# Nanobody substitutions against a Cellvibrionaceae tetratricopeptide repeat protein

Target, a tetratricopeptide repeat protein from Cellvibrionaceae: MELKILIEEADRFYKLGLLSDAEGKYRKIIEKYPDYYEAWLKMGNIFIRTDQLDAAVLAYETCTAQAPEDVRCWNNLALARVKQGVHTLDNGKSKVLVGTQAYMDLDEFQVKLIKILSSE

Starting nanobody, numbered sequentially along the chain: EVQLVESGGGLVQAGGSLRLSCVASGIIVRTYTLAWYRQPPGNERDWVATITGSATLYADSVKGRFTVSRDNAKNTLYLQMNSLEPEDTATYYCWDNNNKIWGQGTLVTVSS

This is the structural model for those sequences.
């Protein structure tokens, strides 16, 4: 039951919020059990919580490629990409003057995307 | 039938460069999630890099020195390895994440 022990260790660190340690444990799992796609799902979750969106998207895409039937992989991938959209609009807002119509339009659209992320 | 064939391994001096190839058949390299792993002599397998349809992620130990790329016309995955160190000595494997298939590996030896 070596895999089960590794999962329990990684999950314990994750639940305690020790995300750097949890990431290291899940990385060990992908190295030893590259066909255990749930390790990539957990890596993606860690990357979201540590604001590493590009890495999160890669992790969830790796998950969907191996387990296309697991809805969690697809849903989390979609949410990660919506969050990338929010960051794109942050960048857009930083390039225009506060108080202009362009700024307000970008902000309004961003608020809509943020509501999606909040509603599940 | 899915096959992955690695090549390009060999002996290289520290600080040198080498490019590995993974020629694929039975899959489409452009859209598949593929990875490089390596196994140092007498040690456990290490993850090196994964490439998806939209992104690439590298292990910290190779970031900045190694680059993964695709040649869609040749249905081939590449690993460009620069600034090689003796600890990069390993058999390098291509992994098809979609079908869970390994290549046969190519040996890289980095001498000091």
């Amino acid at each position: 039951m070596e895999l089960k022990i590794l999962i329990e260790e990684a999950d314990r660190f994750y639940k305690l919020g020790l995300l750097s340690d949890a990431e290291g444990k899940y990385r060990k799992i992908i190295e030893k059990y590259p066909d255990y796609y749930e390790a990539w799902l957990k890596m993606g979750n860690i990357f979201i919580r540590t604001d590493q969106l590009d890495a999160a998207v890669l992790a969830y895409e790796t998950c969907t490629a191996q387990a296309p039937e697991d809805v969690r992989c697809w849903n989390n991938l979609a949410l990660a990409r919506v969050k990338q959209g929010v960051h794109t609009l942050d960048n857009g807002k930083s390039k225009v003057l506060v108080g202009t119509q362009a700024y307000m339009d970008l902000d309004e659209f961003q608020v809509k995307l943020i509501k999606i992320l909040s509603s599940e | 039938e899915v096959q992955l064939v690695e090549s390009g391994g060999g002996l290289v001096q520290a600080g040198g460069s080498l490019r590995l190839s993974c020629v694929a058949s039975g899959i489409i390299v452009r859209t598949y999630t593929l990875a490089w792993y390596r196994q140092p002599p007498g040690n456990e397998r290490d993850w090196v890099a994964t490439i998806t349809g939209s992104a690439t992620l590298y292990a910290d130990s190779v970031k900045g020195r190694f680059t993964v790329s695709r040649d869609n016309a040749k249905n081939t995955l590449y690993l460009q390895m620069n600034s090689l160190e003796p600890e990069d000595t390993a058999t390098y494997y291509c992994w098809d994440n979609n079908n869970k298939i390994w290549g046969q590996g190519t040996l890289v030896t980095v001498s000091s």

All structures and outcomes here come from prediction, and none from measurement.

## Trial 1: T31N/G53S

T31N/G53S is expected to weaken binding greatly. Neither T31 in the binder's CDR1 nor G53 in its CDR2 has a consistent contact with the target, and the variant cannot be placed with confidence, so the contacts do not explain the loss. The starting design remains the parent, the best design so far and the base for further substitutions.

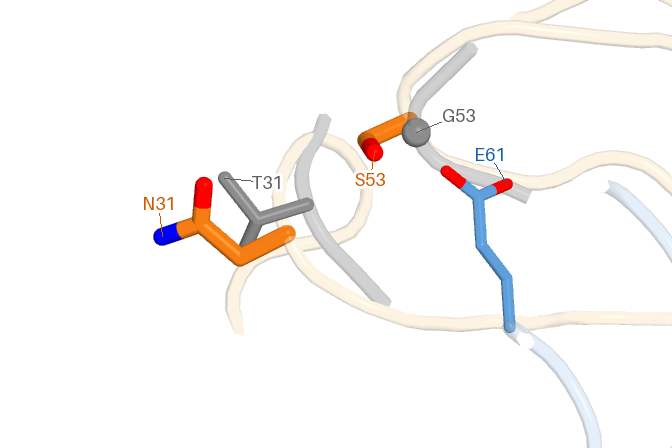
G53S and T31N overlaid on the parent's pose near target E61, with old side chains in gray, new ones in orange and target residues in blue. In every panel, a dashed line is a polar contact in that particular model; the text counts only contacts that most of the models share.

## Trial 2: T52K/S54D/N97T

Given T52K/S54D/N97T, the variant is expected to fall far short of the parent in binding the target. In the parent's CDR2, T52 packs against target L58 and E61, and both T52 and S54 hydrogen-bond to E61. N97 in CDR3 bonds to target Q66 and the backbone of T62.

No reliable pose emerges for the variant. Lysine could pair with a glutamate but may be too long here, while aspartate would bring a negative charge up to target E61. The parent stays.

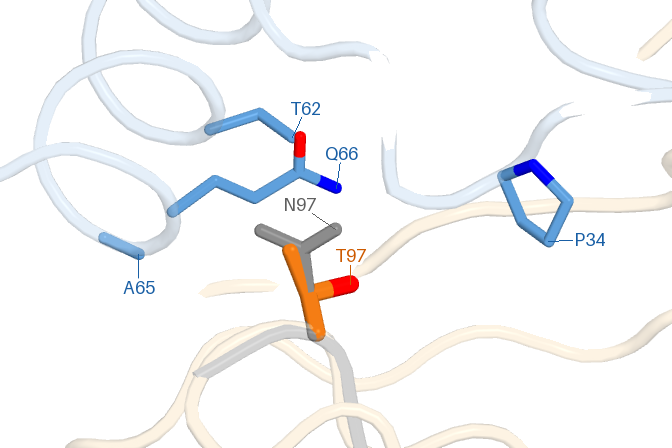
N97T with target P34, T62, A65 and Q66.

## Trial 3: T52K/L57G/N97H

Note: T52K/L57G/N97H is expected to weaken the complex with the target severely. Binder L57, in CDR2, rests against target F47, A55 and L58, and glycine leaves no side chain to cover that hydrophobic patch. The hydrogen-bonding residues T52 and N97 are replaced as well. With the variant's placement uncertain, any of these could be responsible, and none is kept.

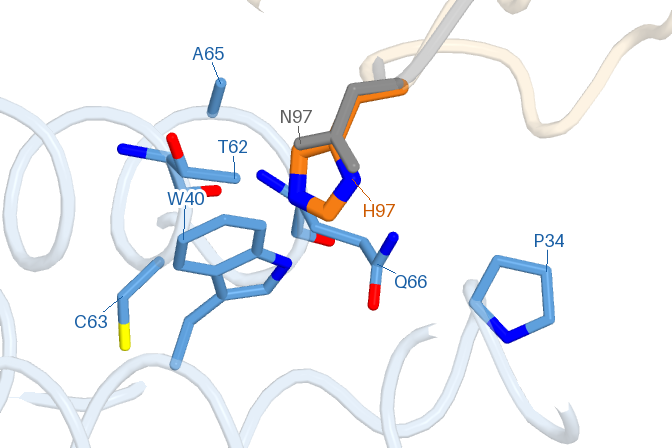
N97H overlaid on the parent's pose, among target residues including W40, T62 and Q66.

## Trial 4: T33V/G53S/N99R

My guess is that T33V/G53S/N99R strengthens binding. In CDR1, T33 packs against target T62, whereas V33 reaches both T62 and A65. Valine has threonine's shape with a methyl in place of the hydroxyl, which plausibly suits the methyl groups on this stretch of helix. Binder S53 only grazes target E61, and CDR3 position 99 makes no lasting contact as either residue.

Elsewhere, binder K100 gains a hydrogen bond to the backbone of target Q66 and stops packing against D35. Binder R45 and N97 lose their bonds to the backbones of target E31 and T62, respectively. V33 offers the most direct explanation for the gain, though its effect is not isolated. This variant becomes the parent.

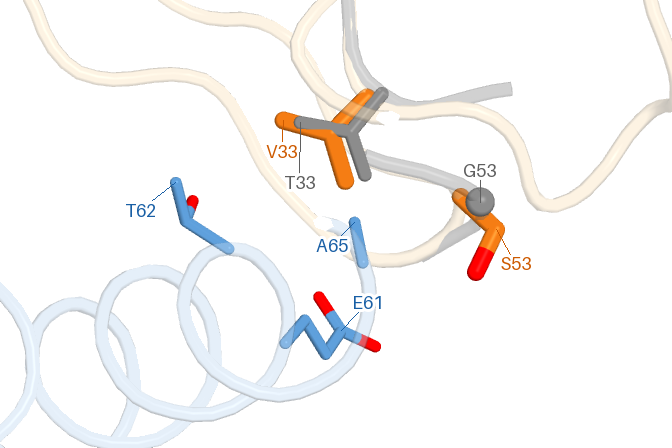
T33V and G53S with target E61, T62 and A65.

## Trial 5: Y58D/N97R

Predicted binding by the Y58D/N97R variant trails far behind that of the parent. Binder Y58 in CDR2 only brushes target R27, while N97 packs against and hydrogen-bonds to target Q66. An aspartate near R27 might seem attractive, but the variant has no dependable pose in which to judge it. Arginine may be too long to reproduce the asparagine's bond. The parent is retained.

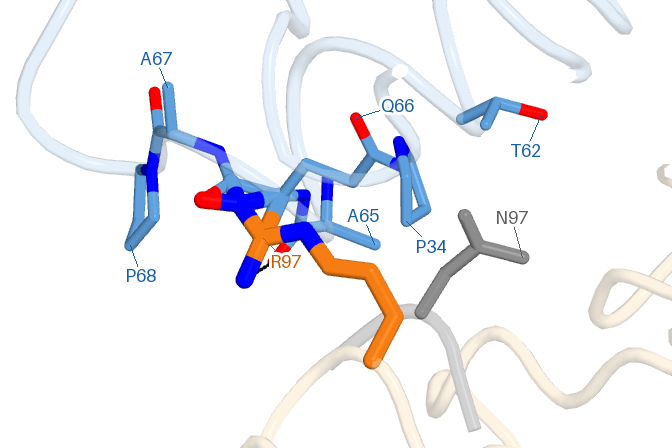
N97R with target residues including T62, A65 and Q66.

## Trial 6: T52S/L57H/N98Y

T52S/L57H/N98Y is expected to weaken binding sharply. The parent's L57 lies against target W40, F47 and L58, a nonpolar surface that probably suits histidine less well. Serine keeps the hydroxyl of T52 but gives up a methyl that may help it pack against target L58. In CDR3, tyrosine is much bulkier than N98, which sits against target A65. The variant's binding arrangement is unresolved, and the parent stands.

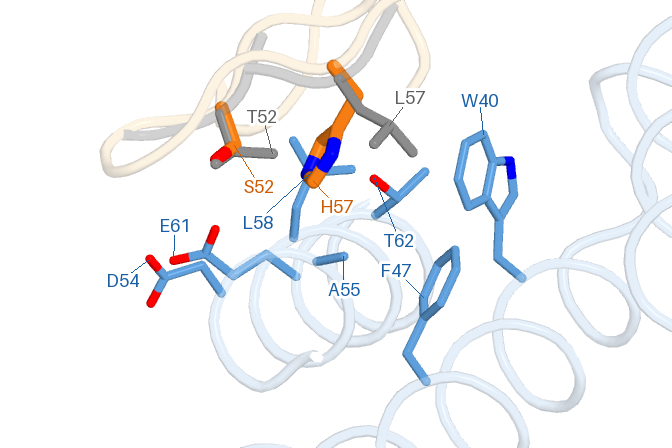
L57H and T52S overlaid on the parent's pose, with target residues including W40, F47, L58 and E61.

## Trial 7: T52V/N97Q

Given T52V/N97Q, the variant is expected to bind the target much less well than the parent. Both substitutions are conservative, yet no convincing pose results. Valine lacks the hydroxyl with which T52 can bond to target E61, and glutamine carries the amide of N97 one carbon farther out, perhaps out of register with target Q66. These hydrogen bonds may need exact geometry. Neither substitution is kept.

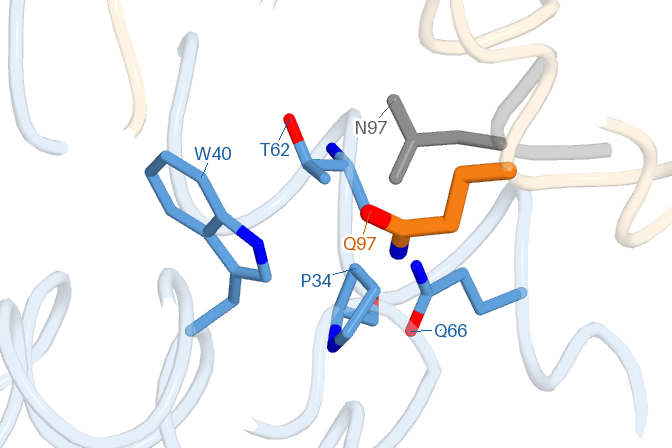
N97Q overlaid on the parent's pose, with target P34, W40, T62 and Q66.

## Trial 8: T50L/T52L

Note: T50L/T52L is expected to leave a far weaker complex with the target. Both CDR2 threonines pack against target L58, so leucines might look like a natural match. They are larger, however, and L52 has no side-chain donor for target E61. Crowding or the missing bond could account for the loss, although the variant's pose is too uncertain to tell. The parent is unchanged.

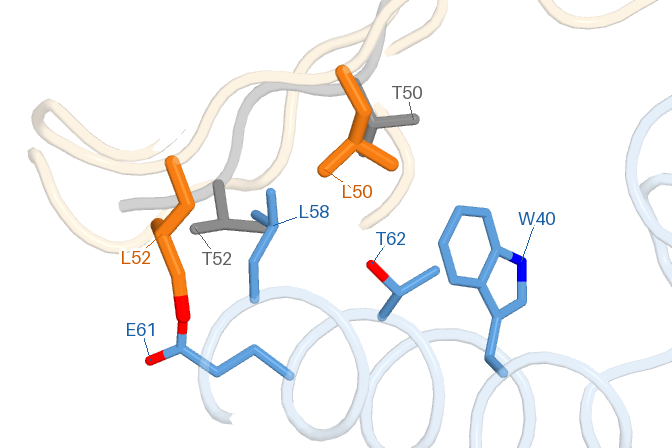
T52L and T50L with target W40, L58, E61 and T62.

## Trial 9: I28R/T31N

My guess is that I28R/T31N strengthens binding. Neither CDR1 position holds a contact with the target before or after. The differences appear in CDR3, where N97 now packs against target T62 and K100 again packs against target D35. An indirect effect on the loops is possible, but the contacts do not show how it would arise.

This variant becomes the parent. It contains both N31 and S53, the pair that fared badly in trial 1, so their effect seems to depend on the surrounding sequence.

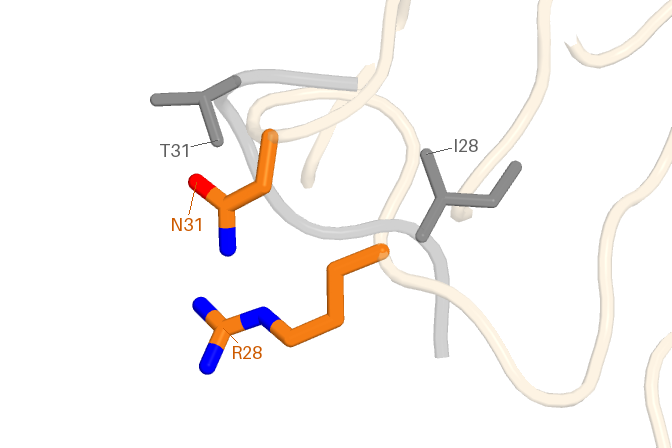
I28R and T31N, with no target residue close enough to be drawn.

## Trial 10: V29I/A55G

Predicted binding by the V29I/A55G variant surpasses that of the parent. Position 29 in CDR1 has no stable target contact with either side chain. In CDR2, the binder's A55 packs against target L58, whereas G55 scarcely meets it.

That small sacrifice comes with gains elsewhere. Binder L57 now packs against the target's A55, framework R45 bonds to the backbone of target E31 again, and the backbone of framework W47 bonds to E31 too. Glycine may let CDR2 settle more comfortably, though V29I could also contribute. Both substitutions are carried into the new parent.

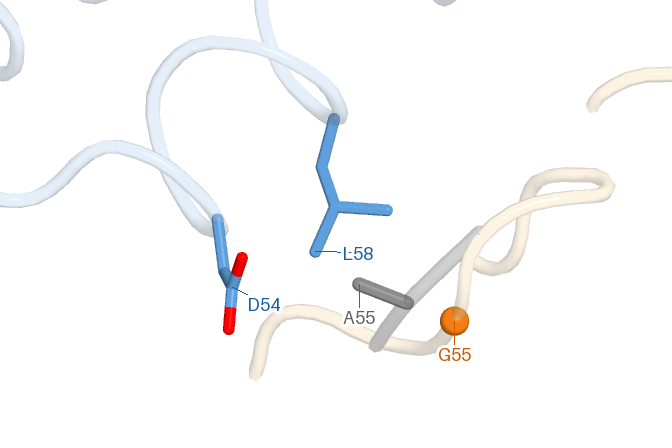
Binder A55G with target D54 and L58.

## Trial 11: S54D/L57V

S54D/L57V is expected to weaken binding substantially. The parent's S54 hydrogen-bonds to both E61 and R81 of the target. A hydroxyl can donate to one and accept from the other, whereas aspartate would suit the arginine but probably repel the glutamate. Valine is shorter than binder L57 and may not span target W40, F47, A55 and L58. The variant gives no trustworthy pose and is set aside.

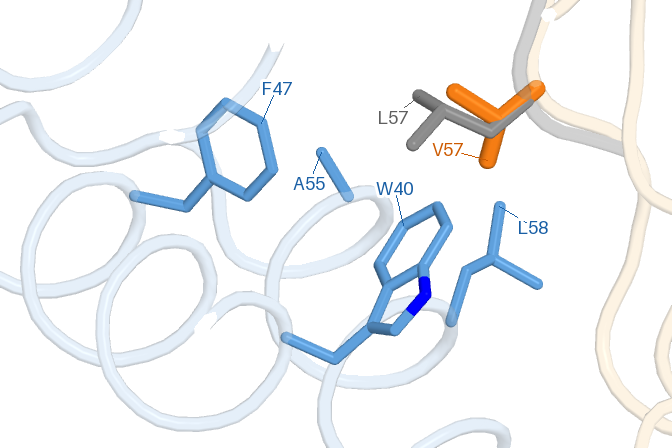
Binder L57V overlaid on the parent's pose, with target W40, F47, A55 and L58.

## Trial 12: T52I/N97W/N98L

Given T52I/N97W/N98L, the variant is expected to fall well short of the parent in binding the target. Small polar binder residues all become larger and more hydrophobic: T52 at target L58 and E61, N97 at T62 and Q66, and N98 at A65. No clear pose is found. The added bulk probably cannot make up for disrupting the hydrogen bonds to E61 and Q66. The parent stays.

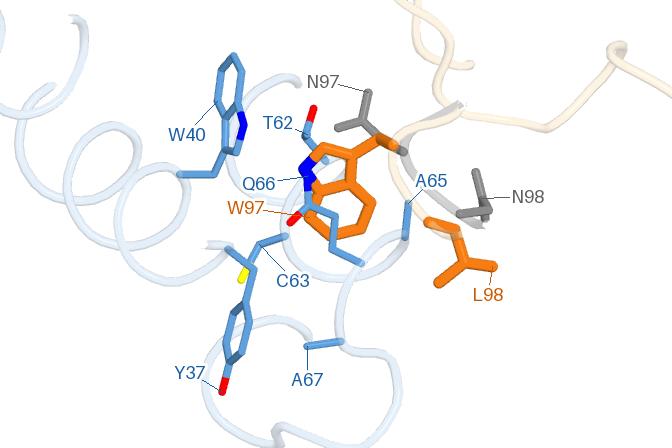
N97W and N98L overlaid on the parent's pose, with target residues including T62, A65 and Q66.

## Trial 13: G55H/L57V

Note: G55H/L57V is expected to weaken the complex with the target greatly. Histidine puts a ring where binder G55 only skims target L58, and valine again shortens binder L57 at the hydrophobic patch. The variant cannot be positioned reliably. L57V is shared with trial 11, which casts suspicion on it without isolating it. Both substitutions are dropped.

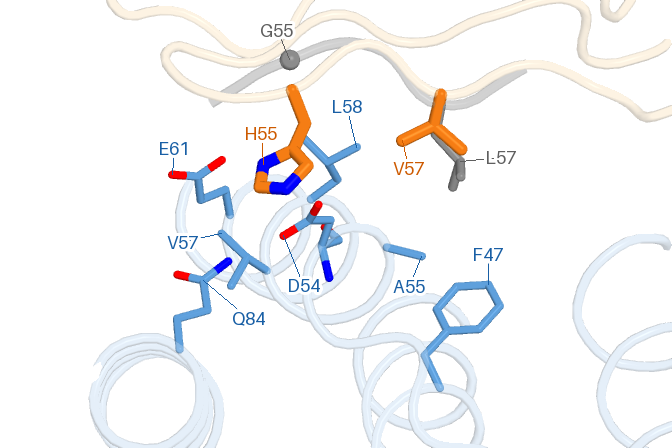
Binder L57V and G55H overlaid on the parent's pose, with target residues including F47, D54, A55 and L58.

## Trial 14: T52V/N98Y

My guess is that T52V/N98Y weakens binding a great deal. Binder V52 still packs against target L58 and E61 but loses the hydrogen bond to E61. Y98 packs against target A65 as asparagine did, finding no new partner for its ring.

The backbones of binder S53 and S54 gain bonds to target E61, and that of N97 gains one to Q66. Meanwhile, binder L57 loses target F47, N97 loses T62, and K100 loses its bond to the Q66 backbone. The new bonds apparently do not compensate, and the parent is kept.

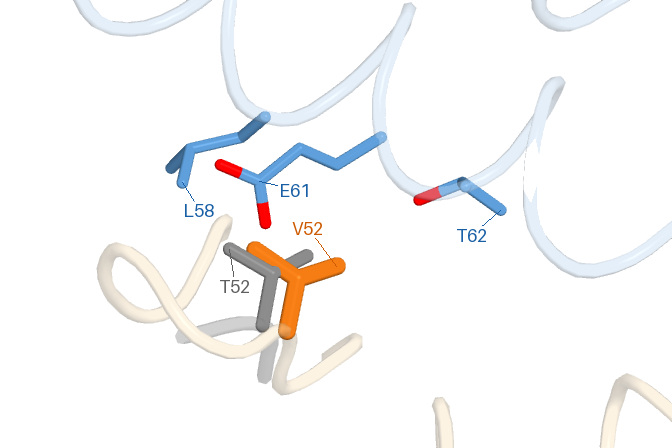
T52V with target L58, E61 and T62.

## Trial 15: S54T/L57I

Predicted binding by the S54T/L57I variant lags far behind that of the parent. Binder T54 keeps the hydrogen bond to target E61 and packs against it, but no longer bonds to R81. Binder I57 retains target W40, F47 and L58 but misses A55. The backbone bond from binder W47 to target E31 also disappears, as does N97's packing against target T62.

Both new side chains branch next to the backbone, so the result suggests that shape matters here even when chemistry is preserved. The parent stands.

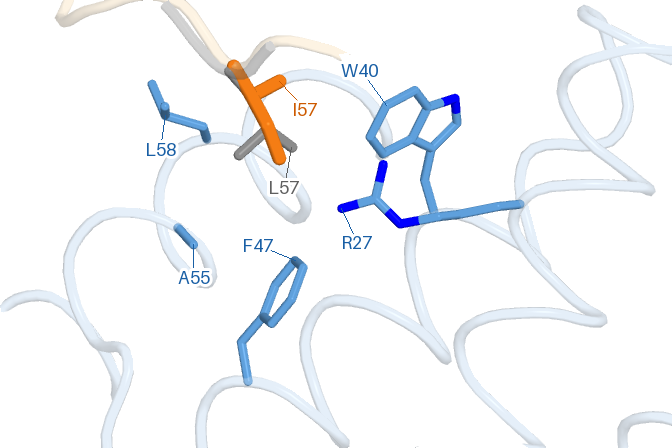
Binder L57I with target R27, W40, F47, A55 and L58.

## Trial 16: T52H/G55D/N97F

T52H/G55D/N97F is expected to weaken binding markedly. Rings replace binder T52 and N97, the compact hydrogen-bonding partners of target E61 and Q66, and phenylalanine's side chain cannot form such a bond. Aspartate at binder position 55 adds a charge near nonpolar target L58. Any of these could be costly, and the variant has no well-defined pose to separate them. None is carried forward.

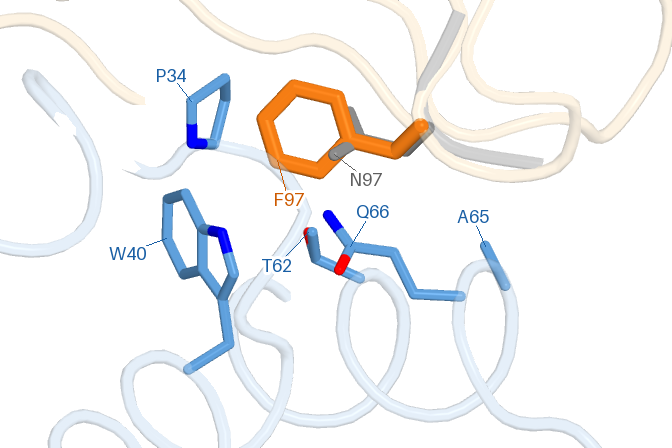
N97F overlaid on the parent's pose, with target P34, W40, T62, A65 and Q66.

## Trial 17: V33T/L57F

Given V33T/L57F, the variant is expected to fall far below the parent in binding the target. V33T restores the starting threonine, which reached target T62 but not A65. Phenylalanine keeps binder position 57 hydrophobic, but its flat ring may not fit against target W40, F47, A55 and L58 as leucine does. The variant's placement is unreliable, and the parent is retained.

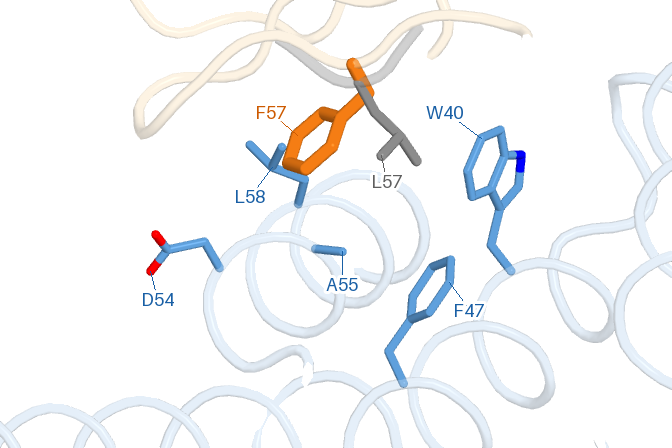
Binder L57F overlaid on the parent's pose, with target W40, F47, D54, A55 and L58.

## Trial 18: V33I/G55D/K100V

Note: V33I/G55D/K100V is expected to weaken the complex with the target severely. Isoleucine adds bulk where binder V33 meets target T62 and A65, and aspartate again replaces G55 beside target L58. In CDR3, K100 packs against target D35 and Q66 and bonds to the Q66 backbone, a role that a short, uncharged valine is unlikely to fill. No credible pose emerges, and the parent stays.

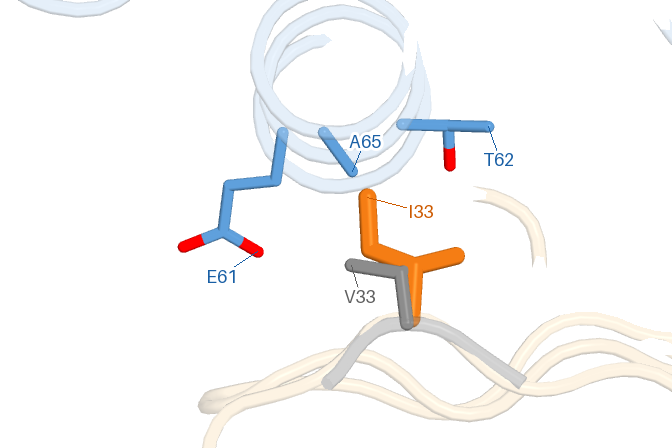
V33I overlaid on the parent's pose, with target E61, T62 and A65.

## The final design

The best design overall is the trial 10 variant, which carries I28R/V29I/T31N/T33V/G53S/A55G/N99R. It is predicted to bind far better than the starting nanobody, with a confidently modelled interface.

Final sequence: EVQLVESGGGLVQAGGSLRLSCVASGIRIRNYVLAWYRQPPGNERDWVATITSSGTLYADSVKGRFTVSRDNAKNTLYLQMNSLEPEDTATYYCWDNNRKIWGQGTLVTVSS

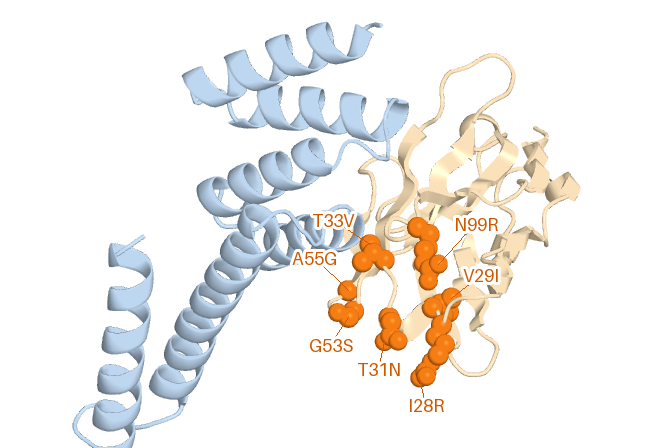
The whole final complex, with the target in pale blue, the binder in pale orange and side chains that differ from the start as orange spheres.

## What this target wants from a binder

Every trial combines substitutions, so preferences at single positions are inferences. The predicted gains come from a subtle change at binder position 33 and from positions with little or no target contact.

In CDR2, the predictions favor leucine at position 57 against target W40, F47, A55 and L58. They also favor small hydroxyl side chains, with T52 bonding to target E61 and S54 bridging E61 and R81. Position 55 does best small, with glycine in the best design.

Along target T62, A65 and Q66, they favor a compact nonpolar V33, the short amides N97 and N98, and a long, basic K100 that also reaches target D35.

The rest of the interface rests on binder residues that no trial varies. Framework W47 packs against target R27, I30, E31 and W40, while Y37, W95 and W102 gather around target P34. Binder R45 bonds to the backbone of target E31 and K32, and E44 forms a salt bridge with K32. Binder D46 sits near the like-charged target E31, a possible liability that remains untested.

The predictions argue against aspartate at binder position 54 or 55 and against extra bulk at 50, 52, 55, 97 or 98. Every variant that replaces T52, S54, L57, N97 or N98 is predicted to bind far worse, even when the replacement is as similar as serine for threonine, isoleucine for leucine or glutamine for asparagine.